# Nanobody mutations at the surface of nitrate reductase

The target is nitrate reductase from Methylobacterium.

Target sequence: MFHSLKALRARANAQAASRKDLTERTRRILALAEEDALSVNEIACADPGCPDVETVILLMLAGRPTRAVKIAKPMETVTEADILEAACGTEPR

Starting nanobody, numbered sequentially along the chain: QLQLVESGGGLVQAGGSMRLSCAASRNIIKYFVGWHRQAPGKQRELVAKIAGDVTVYADSVKGRFTISRDNTKNTVYLQMNSLKVEDTAVYYCAAATFYSDDVYWGQGTQVTVSS

Here is the predicted structure of the unmutated complex.
Amino acid sequence: MFHSLKALRARANAQAASRKDLTERTRRILALAEEDALSVNEIACADPGCPDVETVILLMLAGRPTRAVKIAKPMETVTEADILEAACGTEPR
Amino acid sequence: QLQLVESGGGLVQAGGSMRLSCAASRNIIKYFVGWHRQAPGKQRELVAKIAGDVTVYADSVKGRFTISRDNTKNTVYLQMNSLKVEDTAVYYCAAATFYSDDVYWGQGTQVTVSS
């Protein structure tokens, strides 16, 4: 399969837009303070039964250790419900 | 620090509807709130949870239950429609923030669905 330079740029732009969108939605859902930082990345998943790619959201909360939220989906397919399920537990302790 | 009080439980016939309320002692806008239930002899299970306007439901209640909240009243609701006998349980609300490991629980309200 052969790809043009225009097609490659369109893919990169779409991924950058997905990263920006997911960053904004995550900040809103988790009610992150302005001083809190996050990064959104796709990484290869090597674990058995894992998809080829997973999304990792690193949360650098002021005064707390960095927390990783992992979602077994490509970034562009992550939903707000996925973020809520992965990051926000109310299970019994 | 945060107190939660459930209300609205009771006896209802199968196919009926019921609305549960979870009143919080303070503003809950920064909290994610979940409804859990525990049937006799079973482990407590998540039913629904809400953060902002985003909701998640257990597969067993999708399409029948709706979680919502009214921040002006510091209250979260669970509207339960098309109730089944297997929905019989004590229903608890729970709240937490992302910044703390603490989970706050209400005392629970009994829901009994008769055939």

Every structure is predicted, and every effect on binding is a computed judgment of the modelled interface rather than a measurement.

## CDR2 and CDR3 around target I29 and L30

What happens when the starting binder changes from G to T at position 52, in CDR2?

The mutation is predicted to be helpful. Glycine makes no consistent contact, whereas threonine rests against target I29. Elsewhere, binder K49 trades a hydrogen bond to target C88 for packing, and the framework loses contacts with target T90 and P92. The added surface against I29 plausibly outweighs those losses. This candidate becomes the parent, the design on which further mutations are made and against which they are judged.

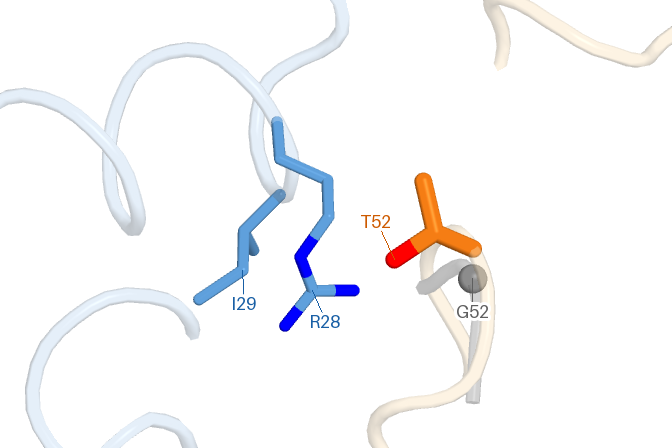
G to T at position 52 near target R28 and I29, with the old residue gray, the new one orange and the target's residues blue. Here and below, any dashes link polar atoms that lie close in one sampled model; a bond that most other predictions lack is treated as absent in the text.

How does F to L at position 98, in CDR3, compare with this parent?

It is predicted to be helpful, and L98 is carried forward. Phenylalanine touches target L30, A87 and C88, while leucine lies against L30 and L61. Binder K49 regains its hydrogen bond to the target C88 backbone, although binder Y99 loses its bond to target A33. A smaller aliphatic side chain may fit more comfortably between the target's leucines.

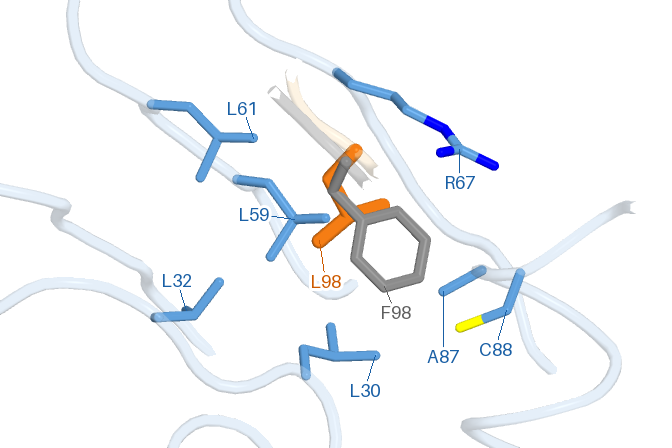
F to L at position 98, among target L30, L61, A87 and C88.

What about L to W at position 98?

The prediction is that it is harmful, so leucine stays. Tryptophan keeps target L30 and L61, reaches L32 and L59, and hydrogen bonds with L30 and R67. However, binder Y99 loses its hold on target D36, and binder D101 loses its salt bridge to target R64. The bulky ring seems to gain its contacts at the expense of the rest of the loop.

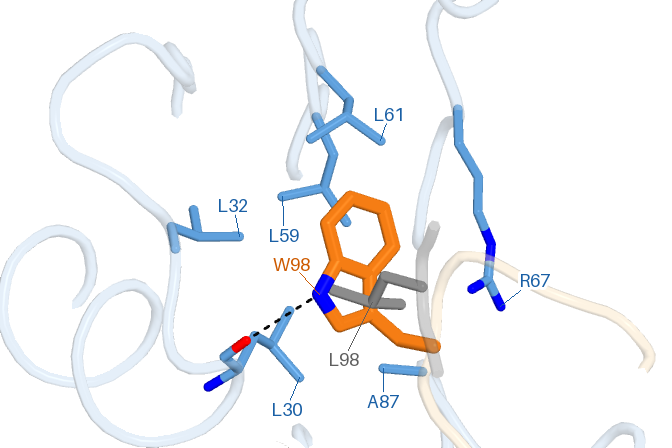
L to W at position 98, with target L30, L32, L59, L61 and R67.

What follows from V to K at position 54, in CDR2?

This is predicted to be very harmful, and the parent keeps V54. Valine sits against target I29, E80 and L84; lysine retains only E80, with which it forms a salt bridge. Binder K49, T52 and D53 also lose contacts with target L84, I29 and R28, respectively. The new charge pair apparently cannot replace a compact nonpolar group that helps seat the loop.

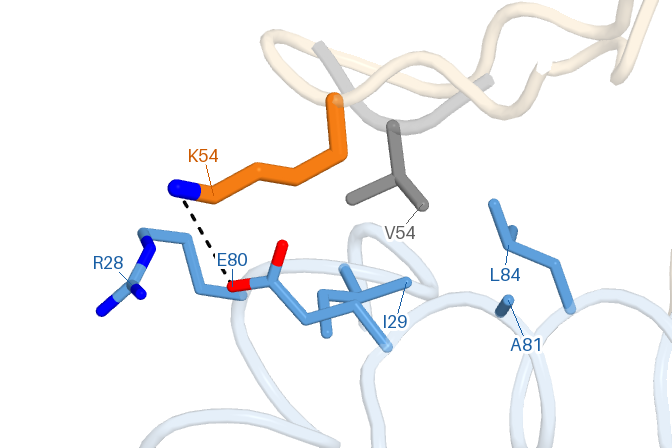
V to K at position 54, beside target R28, I29, E80 and L84.

## CDR1 and CDR3 against the target's loops

How does a candidate with F to Q at position 32, in CDR1, fare?

Glutamine is predicted to be harmful and is not kept. Phenylalanine touches target L30 and C88. Glutamine instead touches L84 and C88 and hydrogen bonds to the C88 backbone, while binder K49 moves its own bond from that backbone to target L84. Losing the ring, rearranging K49, or both could account for the result.

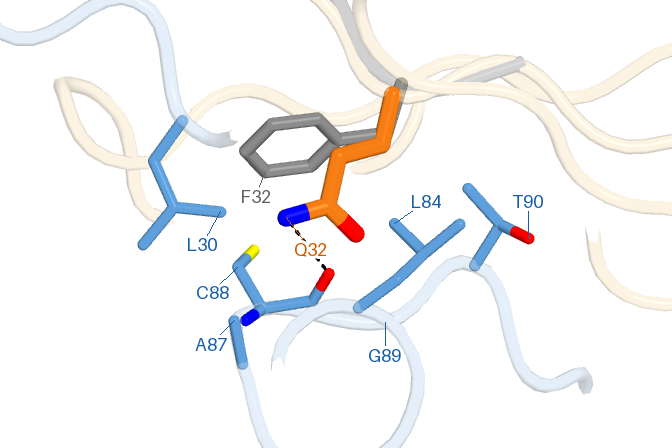
F to Q at position 32, with target L30, L84 and C88.

What is the effect of S to D at position 100, in CDR3?

It is predicted to be harmless, with no clear gain, so serine remains. Either side chain only grazes target R64, and aspartate forms no salt bridge there. Binder L98 and Y99 gain hydrogen bonds to target R64 and A33, respectively, without altering the outcome.

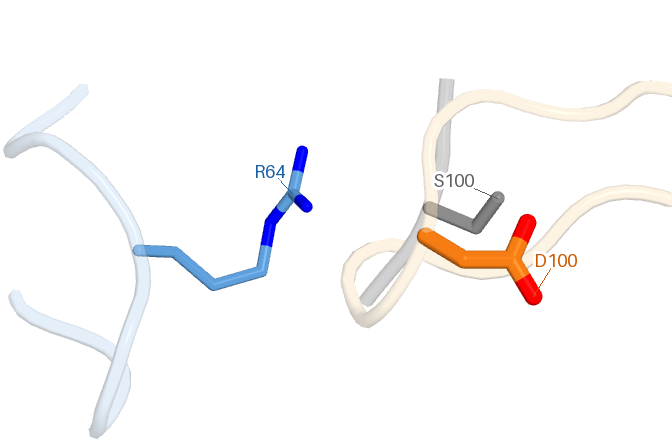
S to D at position 100, near target R64.

Back in CDR1, what does F to N at position 32 do?

A harmful effect is predicted, and the parent stands. Asparagine keeps the contact with target C88 but gives up L30, and binder T52 loses a hydrogen bond to the target R28 backbone. Together with the glutamine result, this suggests that an amide is a poor substitute for the broad face of a ring.

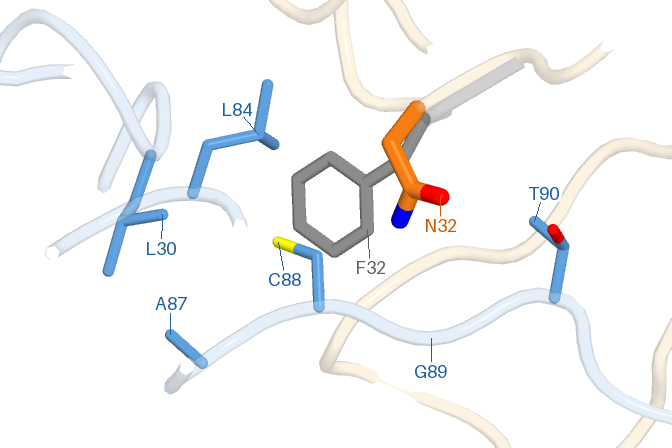
F to N at position 32, near target L30, C88 and T90.

And what of F to Y at position 32?

Tyrosine is predicted to be helpful and joins the parent. It leaves target L30, stays against C88, reaches T90 and hydrogen bonds to the G89 backbone. Binder Y99 recovers its bond to target A33, while binder T52 loses its bond to target R28. Since tyrosine also gives up L30, that loss alone is unlikely to explain the amides' results. Keeping a ring while adding a polar tip may be what suits this site.

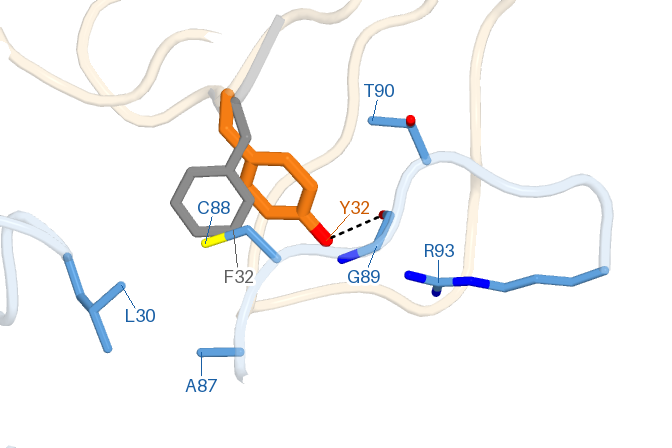
F to Y at position 32, with target L30, C88, G89 and T90.

How does the interface respond to Y to D at position 99, in CDR3?

The mutation is predicted to be harmful, so Y99 is retained. Tyrosine lies against target D36 and L61 and hydrogen bonds to D36 and the A33 backbone. Aspartate loses all of this and merely brushes target R64, though binder T52 regains its bond to target R28. Aspartate is probably too short to span the site, and its charge would be unwelcome near D36.

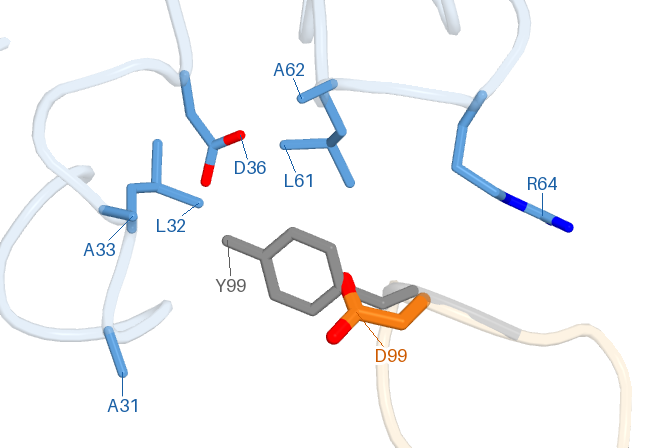
Y to D at position 99, with target A33, D36, L61 and R64.

What comes of K to R at position 30, in CDR1?

This exchange is predicted to be neutral and is not adopted. Both residues hydrogen bond to the backbone of target A31, and arginine also touches A33. Either long, positive side chain appears able to fill the role.

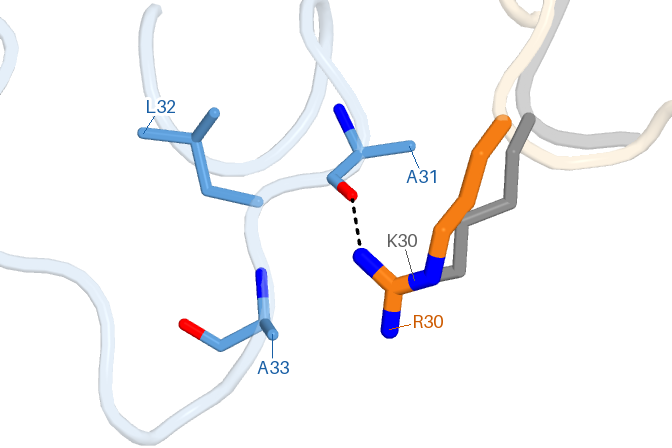
K to R at position 30, alongside target A31, L32 and A33.

What does a charge reversal, D to K at position 102 in CDR3, do?

It is predicted to be harmless, leaving the parent as it is. Aspartate only skims target R93, and lysine finds no lasting partner. Charge probably matters little at a position so loosely engaged.

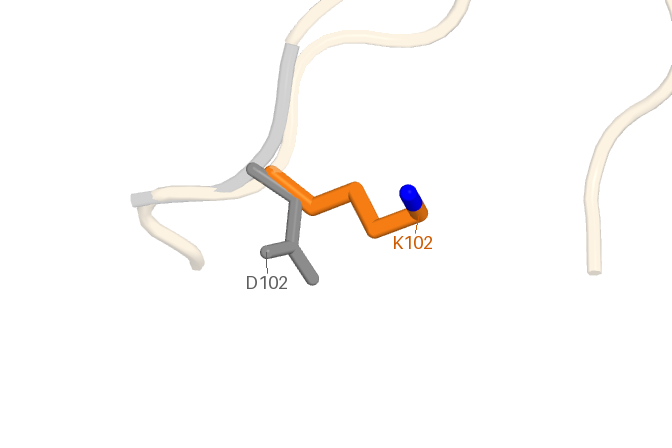
D to K at position 102, with no target residue close enough to be drawn.

## CDR2 along target L84, and the neighboring binder loops

Where does A to M at position 51, in CDR2, leave the design?

Methionine is predicted to be helpful, and this candidate becomes the parent. Alanine touches only target L84, whereas methionine touches both L84 and L30. Its long, flexible side chain seems to bridge leucines from separate helices, covering nonpolar surface beyond the reach of a methyl group.

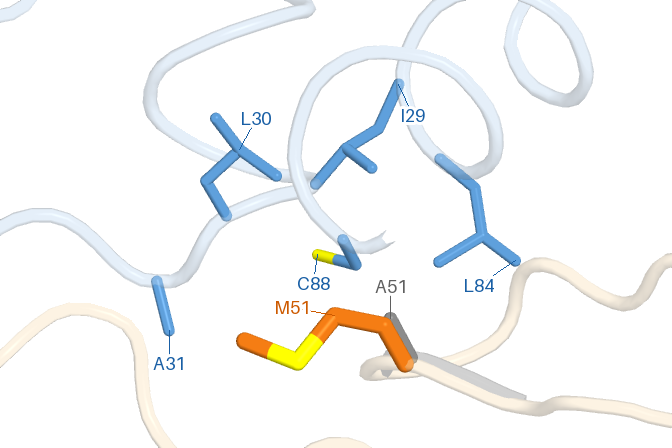
A to M at position 51, with target I29, L30, L84 and C88.

How does M to V at position 51 compare?

Valine is predicted to be harmful, so M51 stays. It keeps target L84 and picks up C88, but loses L30. Alanine, valine and methionine are all nonpolar, yet only methionine contacts L30, which points to reach as the useful property.

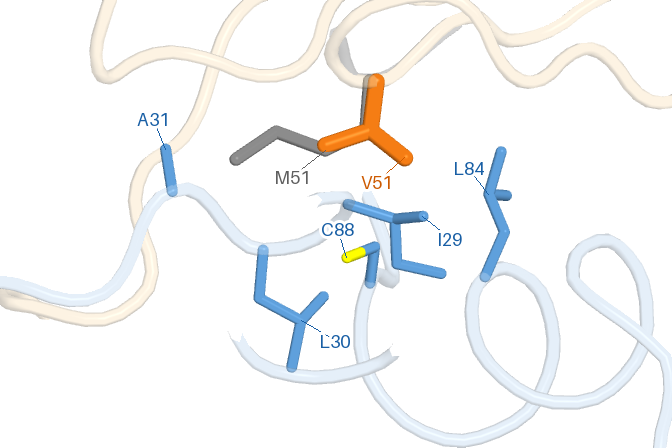
M to V at position 51, near target L30, L84 and C88.

What results from D to E at position 53, also in CDR2?

The predicted effect is neutral, and aspartate remains. Each acid forms a salt bridge with target R28 while lying near the like charge of target E80. Lengthening the side chain appears to leave that balance of attraction and repulsion intact.

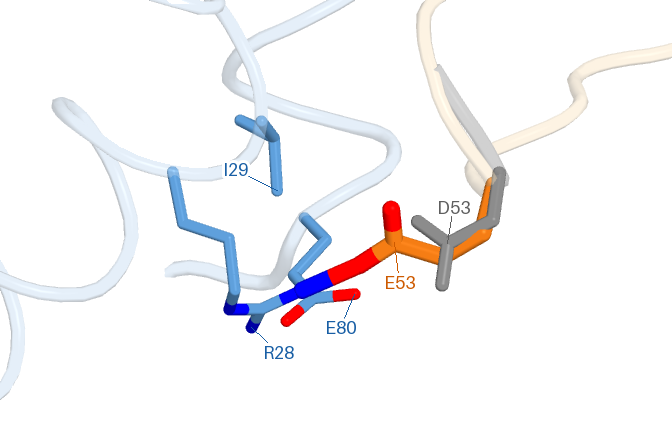
D to E at position 53, with target R28, I29 and E80.

Returning to CDR3, what happens with S to K at position 100?

Lysine is predicted to be harmless but offers no clear advantage and is not kept. Like serine, it makes only glancing contact with target R64, while binder H36 gains a contact with target T90. With both charges tolerated, this side chain seems to contribute little to the interface.

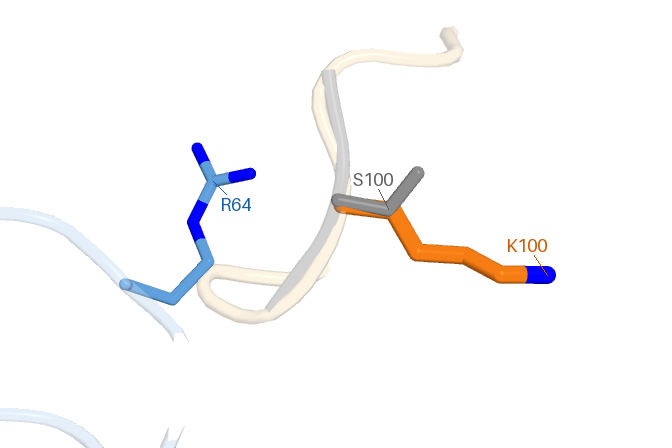
S to K at position 100, beside target R64.

How does T to A at position 55, in CDR2, turn out?

It is predicted to be harmless, and the parent is unchanged. Threonine lies at the fringe of target A81 and L84, and alanine at the fringe of L84 alone. Binder D101 gains a backbone hydrogen bond to target R93. Position 55 apparently has little packing to lose, unlike its neighbor V54.

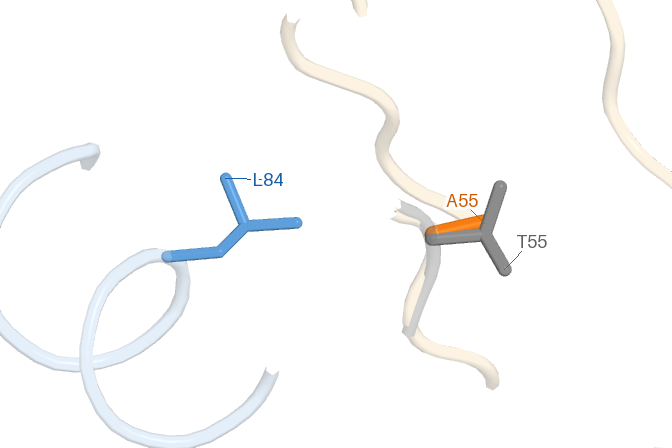
T to A at position 55, near target L84.

What is the outcome of K to Y at position 49, in CDR2?

This mutation is predicted to be severely harmful, so lysine stays. Both residues touch target L84, but tyrosine lacks lysine's hydrogen bond to the C88 backbone, and the binder shifts on the target. Binder M51 loses target L30 and L84, which binder Y32 now contacts, and binder K30 loses its bond to target A31. A rigid ring probably cannot supply both the slender hydrocarbon stem and the terminal hydrogen bond donor in the places where lysine puts them.

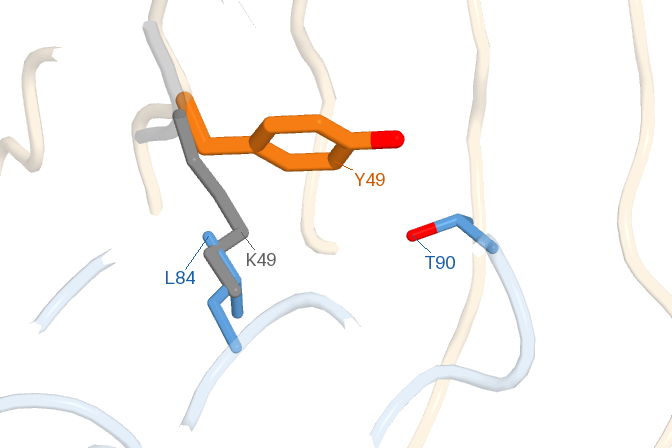
K to Y at position 49, with the old binder laid onto the new pose near target L84 and T90.

In CDR1, how does Y to M at position 32 fare?

A harmful effect is predicted, and Y32 is retained. In this parent's model, tyrosine's only steady contact is target C88. Methionine touches L84, C88, G89 and T90, and binder A94 gains target T90 as binder V56 loses target L84. The contacts do not readily explain the result, although every nonaromatic residue tried here falls behind its aromatic parent.

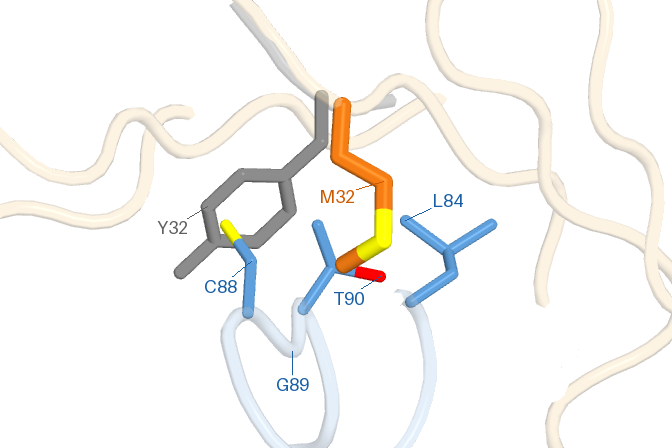
Y to M at position 32, among target L84, C88, G89 and T90.

What does A to G at position 96, in CDR3, do?

Glycine is predicted to be harmless, without enough difference to replace the parent. Neither residue has a consistent target contact, and binder H36 gains one with target T90. The methyl group appears dispensable to the modelled interface.

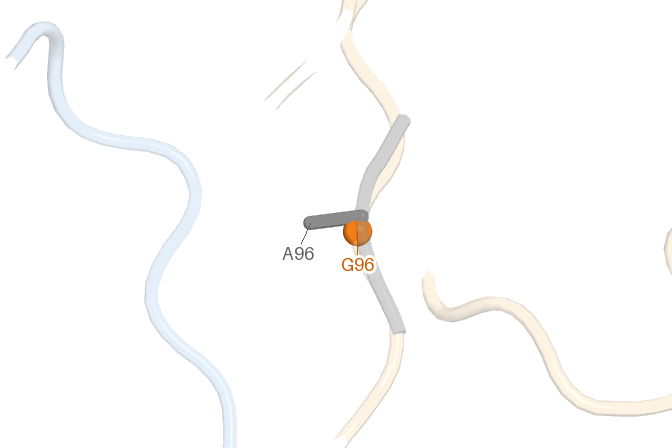
A to G at position 96, with no target residue near enough to be shown.

## The interface as a whole

The best candidate combines G to T at position 52, F to L at position 98, F to Y at position 32 and A to M at position 51. It is predicted to be far better than the starting nanobody, and its interface is modelled with confidence.

Its sequence: QLQLVESGGGLVQAGGSMRLSCAASRNIIKYYVGWHRQAPGKQRELVAKIMTDVTVYADSVKGRFTISRDNTKNTVYLQMNSLKVEDTAVYYCAAATLYSDDVYWGQGTQVTVSS

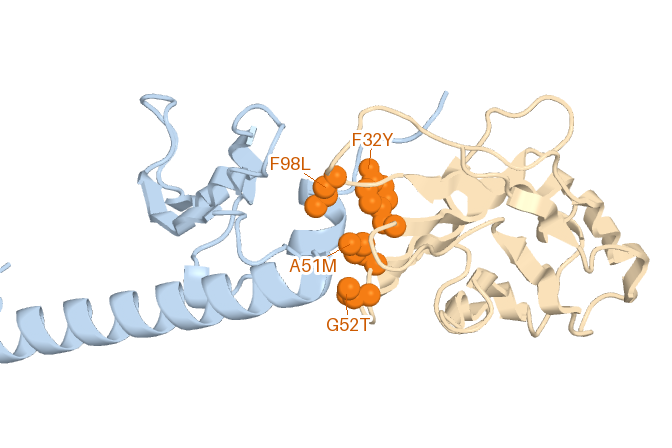
The final complex, with the target pale blue, the binder pale orange and the side chains that differ from the start as orange spheres.

The predictions favor a binder that covers the target's nonpolar I29, L30, L61 and L84 with side chains of suitable length and shape. In CDR2, that means a long, flexible M51, a small T52 and a compact V54, with K49 reaching the target C88 backbone. In CDR3, they favor a moderately sized L98 beside Y99, whose ring and hydroxyl suit target L61 and D36. In CDR1, they favor an aromatic residue at position 32, preferably tyrosine.

Either acid at binder position 53 pairs with target R28, and either lysine or arginine serves at position 30. Binder positions 55, 96, 100 and 102 tolerate the mutations tried without clear benefit. The largest predicted penalties come from lysine at 54 and tyrosine at 49. The predictions also disfavor tryptophan at 98, aspartate at 99, valine in place of M51 and loss of the ring at 32. A new contact is therefore best judged together with what the neighboring residues give up to accommodate it.